Side-chain preferences of a minibinder against a chemotaxis protein

A tyrosine in a loop near the N-terminus is the most distinctive residue of this site on the target, a chemotaxis protein, possibly represented by just one domain. The site continues across a second tyrosine and over several strands that mix hydrophobic and acidic side chains. All structures and binding outcomes here are predictions drawn from modelled interfaces, and none was measured.

Target sequence: MRFPDDPYLDYGLIDEGIKYLKFRVDEQDFGVELEKVIEITGNQEIIFIPELPTYSKGIINLRGKIIPIIDMRLRLKKDELMTTNCMYIVVTEIKDLVVGFVVDRVDDIVSLEKSKISPPPRVTIEYSDYFVSGVGELEGKIITLLDLEKLLTDKDEVLIDELINGFDCTIM

Starting binder, 79 residues in three helices: SEEQRRIMREIKRLTRPLKRDLRRLRREYPNIDSQAFDDRFENLQSFIDGGPLEHALIIIEYMRRRFGLFVERVRRAAQ

Here is the predicted structure of the unmutated complex.
Amino acid sequence: MRFPDDPYLDYGLIDEGIKYLKFRVDEQDFGVELEKVIEITGNQEIIFIPELPTYSKGIINLRGKIIPIIDMRLRLKKDELMTTNCMYIVVTEIKDLVVGFVVDRVDDIVSLEKSKISPPPRVTIEYSDYFVSGVGELEGKIITLLDLEKLLTDKDEVLIDELINGFDCTIM
Amino acid sequence: SEEQRRIMREIKRLTRPLKRDLRRLRREYPNIDSQAFDDRFENLQSFIDGGPLEHALIIIEYMRRRFGLFVERVRRAAQ
């Protein structure tokens, strides 16, 4: 008698660490919880929406779903002079909202045990520190972990919700 | 290049079993909503065709993790 051979075992969640999607913005490595990432997509045509905040590039239409896009470089107030030819959109779910973030480069999926995550900095030295949920270390390198909910203000959430509802009504 | 060929082999090594296992899951549970994986395969192919292969590798690794979560949800719902 052999033990059951689960055909899906290779995909199992046996890792005790928290999974993060590692990406790069302006020479700095960031991570967001993989569980909040819906999809990673390539260059999409972004439609400018003037009512959105200045750190938003507009919206995309991804297979019929309207998704607002935030430029991570602008949101974190990084240097705007550095632009990339490759546009990667990390589509996330924040509470009940679907929002895409443009990043410079998508790197790896990494696993960090809670014991290897330091609390966020007590003193905000850079503007981006405000959005930090923790600091991870992997192979001697620092990964700044972002709190996705902090990237959206209460005003942003209202504007996004109104935008999505308006498009749904218009399409119908 | 030699590195590009190596990455492409790794993408194929990871993709082929995922396609097979998704087909198996669909046969086992015919009423599941798995359309998202078809969309993700189209997205993966666009990176293989035109984007950096290093990013396609990340996308397939991400897709495999999402598939594991999906299998867990499907099995829980079926108990």

A script chose the mutations, applying each set to the working design, meaning the best one so far.

The first design combined P17Q and H55Q. In the binder's first helix, Pro17 had made a backbone hydrogen bond to target Tyr11, while His55 in the third lay against target Tyr88 and hydrogen-bonded to it and the Val106 backbone. Predicted binding was about the same, so the start was retained. Gln17 bonded to target Asp10 instead, and Gln55 kept the histidine's contacts except the bond to Tyr88. Gains and losses may have cancelled.

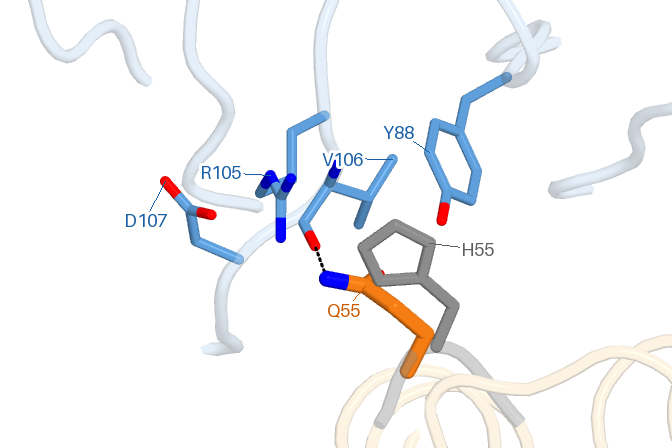
H55Q beside target Tyr88 and Val106, with the old side chain gray, the new one orange and target residues blue. Dashes in these pictures mark polar contacts in a single prediction; only those that persist from model to model count as bonds in the text.

Next came L25Y and R75I. Binder Leu25 and Arg75, on the first and third helices, had both touched the target's loop tyrosine, Tyr8, and Arg75 formed a salt bridge with target Asp6. The pair underperformed in silico and was dropped. No reliable pose emerged, so losing the salt bridge and crowding Tyr8 are only possible causes.

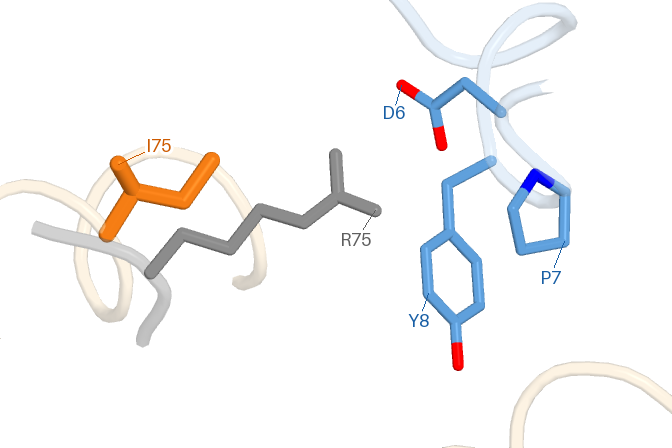
R75I laid onto the earlier design's pose, near target Asp6, Pro7 and Tyr8.

L25F changed the same leucine, this time with N43T in the second helix, where Asn43 had hydrogen-bonded to target Thr41 and the Ile40 backbone. This design was expected to be a weaker binder. Its placement was uncertain, though a short, branched threonine might fail to reach both of the asparagine's partners.

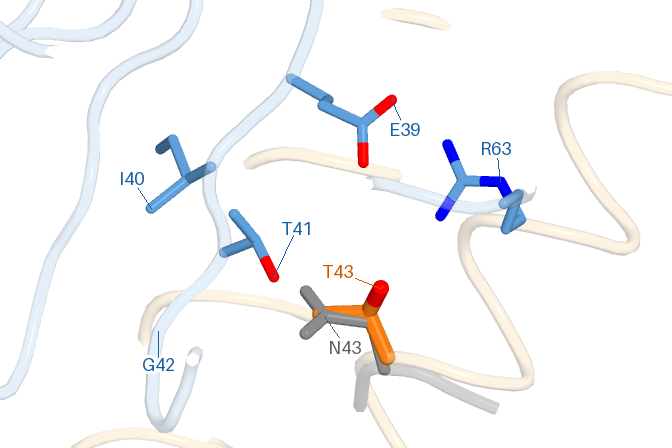
N43T near target Glu39, Ile40 and Thr41.

L18Y and E28V both altered the first helix, where Leu18 had rested on target Tyr11 and Glu28 had hydrogen-bonded to target Tyr8. Together they were predicted to destabilize the complex. Valine cannot make that side-chain bond, but without a dependable pose neither mutation could be singled out.

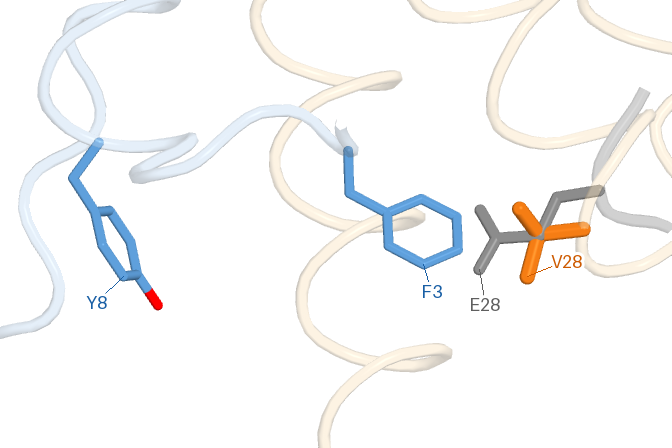
E28V with target Phe3 and Tyr8.

P52Q and R65F followed. Pro52, in a binder loop, had only grazed target Tyr88, and Arg65 in the third helix had touched target Leu34 while sitting near the like charge of Lys19. The modelled interface improved, and this became the working design. Gln52 hydrogen-bonded to Tyr88, and Phe65 settled against target Leu13, Lys19, Leu34 and Glu35. Exchanging a repelled charge for a ring that can cover nonpolar surface probably helped, although the new hydrogen bond may share the credit.

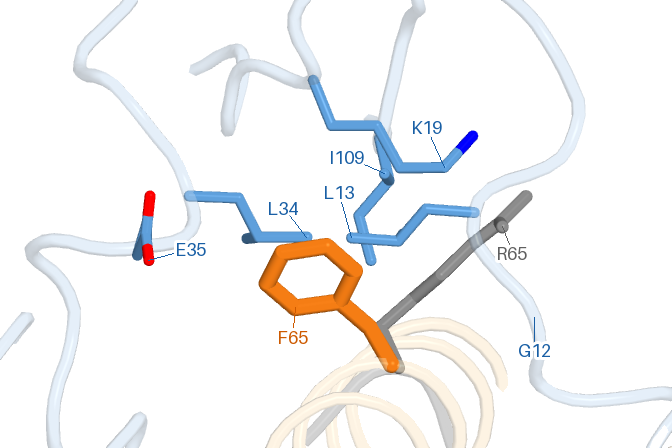
R65F among target Leu13, Lys19, Leu34 and Glu35.

F67D and R75Y were tried on that background. Binder Phe67, in the third helix, had contacted both target Tyr8 and Tyr11, and Arg75 still paired with target Asp6. A weaker binder was predicted. Asp67 made no consistent contact, Tyr75 turned to target Phe3, and binder Asp21 and Arg24 lost their packing against Tyr8. The cluster around that tyrosine seems to have loosened without the phenyl ring and salt bridge.

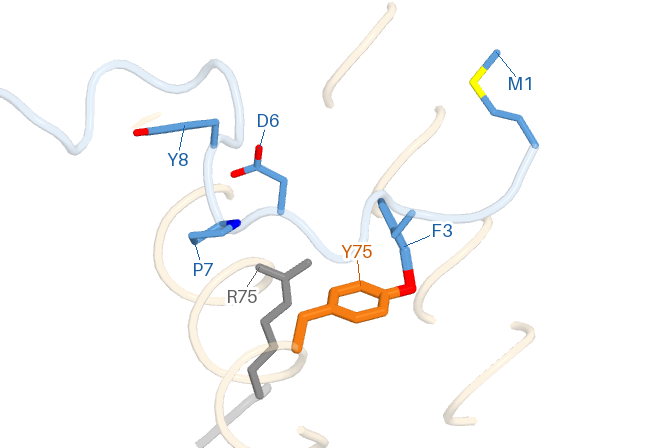
R75Y near target Phe3, Asp6 and Tyr8.

Another design introduced R40M and F65M. Arg40 in the binder's second helix had hydrogen-bonded to the target's Ile38 backbone, while Phe65 covered the patch around target Leu34. The result underperformed in silico and could not be placed with confidence. A flexible methionine may cover that patch less well than a flat ring.

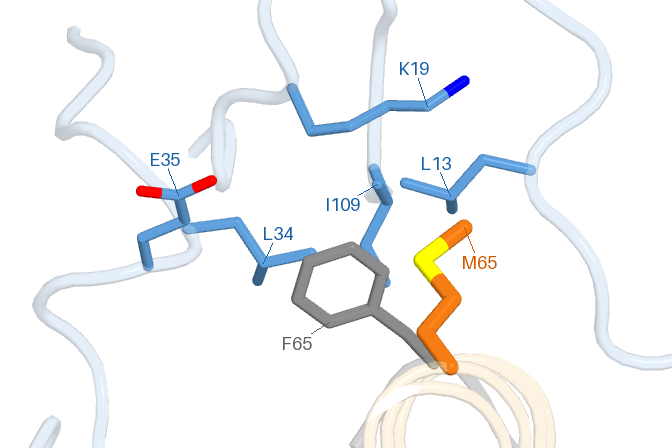
F65M beside target Leu13, Lys19, Leu34 and Glu35.

R24H and N43S replaced the first-helix arginine lying along target Pro7 and Tyr8, and the asparagine bonded to target Ile40 and Thr41. Here the modelled interface deteriorated. His24 scarcely reached Tyr8, and Ser43 bonded to target Glu39 in place of the earlier partners. Both replacements were plausibly too short to do the original jobs.

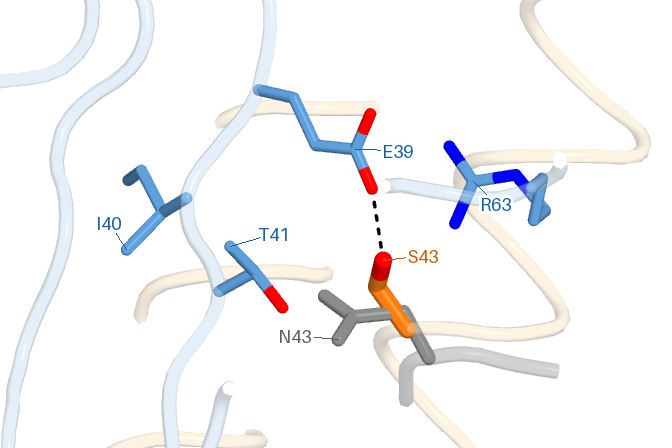
N43S with target Glu39, Ile40 and Thr41.

E28Y and F65Y put tyrosines where the binder had hydrogen-bonded to target Tyr8 and covered target Leu34. The combination was predicted to destabilize the complex, and it gave no trustworthy pose. A hydroxyl at position 65 could be costly to bury, though no contacts were available to check that idea.

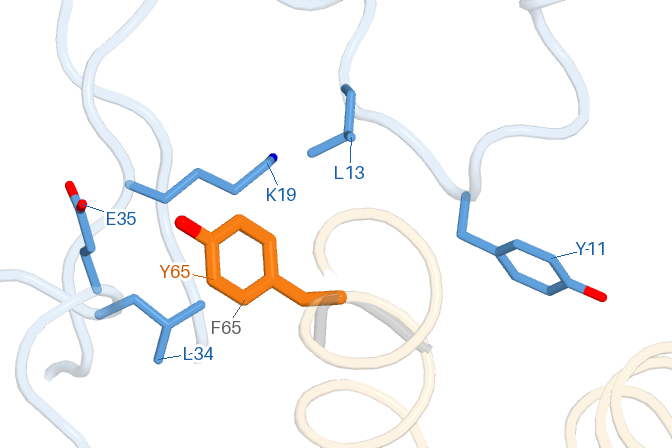
F65Y near target Leu13, Lys19, Leu34 and Glu35.

I58V and E61N both fell in the third helix. Binder Ile58 had lain along the target strand from Val106 to Ile109, and Glu61 had sat near the like charge of target Asp108. Performance in silico was essentially unchanged, and neither mutation was kept. Val58 only brushed the strand, and Asn61 barely met target Ile109. Relief from repulsion may have offset the lost packing.

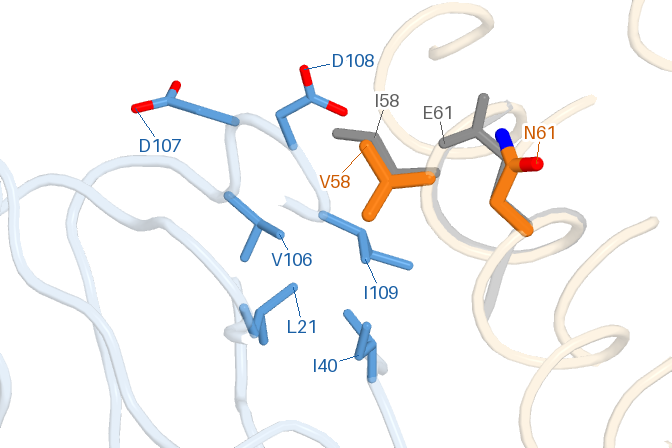
I58V and E61N over target Val106, Asp107, Asp108 and Ile109.

E28Y then returned with R40L, replacing the binder side chains bonded to target Tyr8 and the Ile38 backbone. Expected binding held level, and the working design stayed as it was. Tyr28 lay against the target's first three residues and Leu40 against target Glu39, while binder Leu25 lost contact with Tyr8. New packing apparently made up for the missing bonds. This tolerance hints that position 65 was the larger problem in the F65M and F65Y designs.

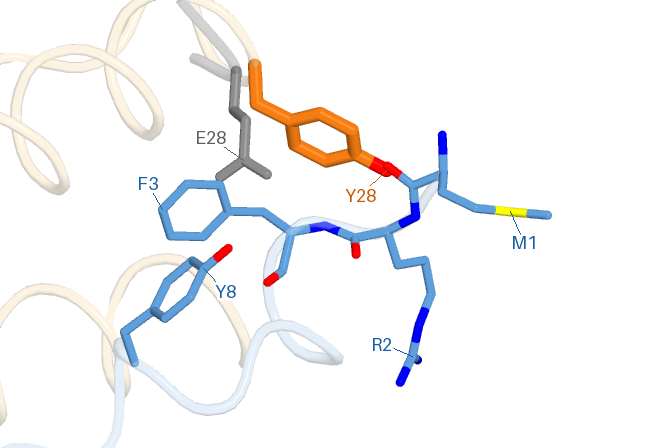
E28Y with target Met1, Arg2, Phe3 and Tyr8.

D21K was paired with I58T. Asp21 in the binder's first helix had touched target Tyr8 and Tyr11 and hydrogen-bonded to the latter, while Ile58 lay on the Val106 strand. This design was expected to bind more weakly. Lys21 kept Tyr8 but bonded to the target's Leu9 backbone, and Thr58 bonded to its Asp107 backbone with less packing along the strand. Binder Leu18 and Arg64 also came off Tyr11, so the new polar contacts probably did not repay the lost packing.

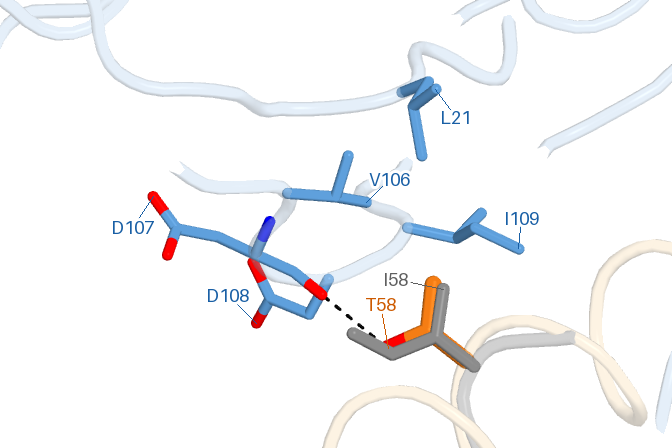
I58T beside target Val106, Asp107, Asp108 and Ile109.

P17Q and H55Q were tried again, now with Gln52 and Phe65 in the binder. Pro17 still made its backbone bond to target Tyr11, and His55 rested against target Tyr88 and Val106. The pair outperformed the working design in silico and was carried forward. Gln17 bonded to target Asp10, and Gln55 stayed against Tyr88. One reading is that Gln52 had taken over the hydrogen bond to Tyr88, making the histidine cheaper to replace than before. The same mutations can have a different value once their neighbours change.

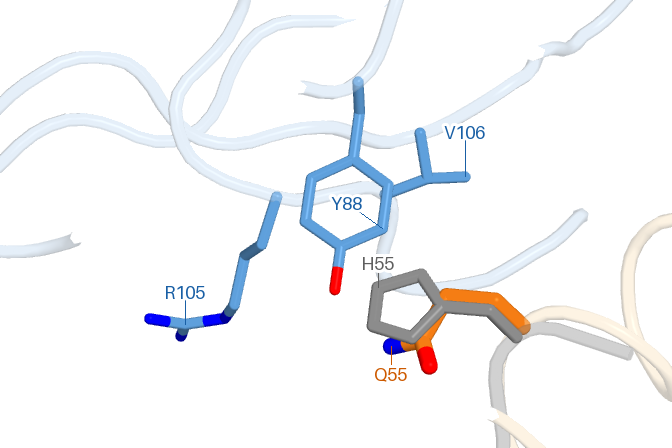
H55Q with target Tyr88, Arg105 and Val106.

I58M and I59L changed adjacent third-helix residues that had contacted the target's Val106 strand and Ile40, respectively. The modelled interface deteriorated sharply. Met58 gained Ile40 but lost target Ile109, Leu59 stayed on Ile40, and binder Tyr62 lost its packing against target Ile38. The stiffer isoleucines may fit these strands better, but such modest contact changes do not explain the size of the drop.

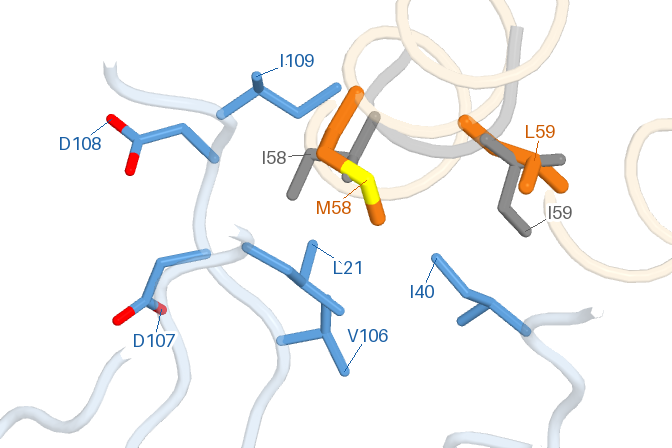
I58M and I59L near target Ile40 and the strand from Val106 to Ile109.

Q17V came with Y62L. Binder Gln17 had bonded to target Asp10, while Tyr62 in the third helix had touched target Leu34, Val37, Ile38 and Ile40 and hydrogen-bonded to the Val37 and Ile38 backbones. This design was expected to be a far stronger binder, and it was kept. Val17 only skimmed target Tyr11, Leu62 nestled against Leu34, Val37, Glu39 and Ile40, and binder Arg40 lost its bond to Ile38. Leucine may suit this largely aliphatic patch well enough to outweigh the lost hydrogen bonds, but neither mutation was tested alone.

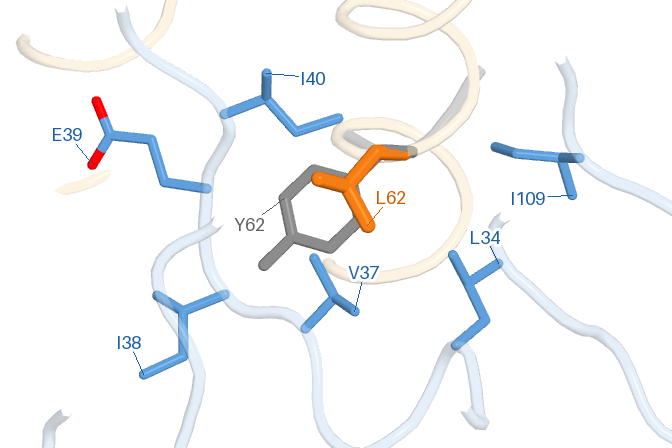
Y62L among target Leu34, Val37, Glu39 and Ile40.

That design was the best overall, with predicted binding far better than the start, from which it differed by P17V, P52Q, H55Q, Y62L and R65F.

Final sequence: SEEQRRIMREIKRLTRVLKRDLRRLRREYPNIDSQAFDDRFENLQSFIDGGQLEQALIIIELMRFRFGLFVERVRRAAQ

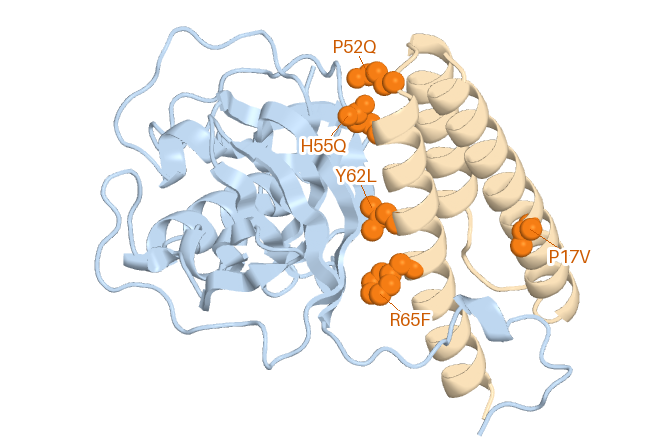
The whole final complex, with the target pale blue, the binder pale orange and side chains that differ from the start as orange spheres.

For this target, the predictions favor a binder that surrounds Tyr8 and Tyr11. Binder Leu18, Arg24, Leu25 and Phe67 supplied packing there, Asp21 and Glu28 supplied hydrogen bonds, and Arg75 paired with target Asp6. Over the target's Leu34 patch they favor nonpolar side chains, with leucine at binder position 62 and phenylalanine at 65. Along the strands they favor isoleucines at binder positions 58 and 59, an asparagine at 43 that reaches target Ile40 and Thr41, and glutamines at 52 and 55 beside target Tyr88. Binder positions 28 and 40 looked more negotiable.

Because mutations always came in pairs, these preferences and the things to avoid are inferences. The predictions lean against arginine, methionine or tyrosine at binder position 65, aromatic residues at 25, shorter side chains at 43, and methionine or threonine at 58. They also disfavor combinations that give up the Asp6 salt bridge or strip packing from Tyr11.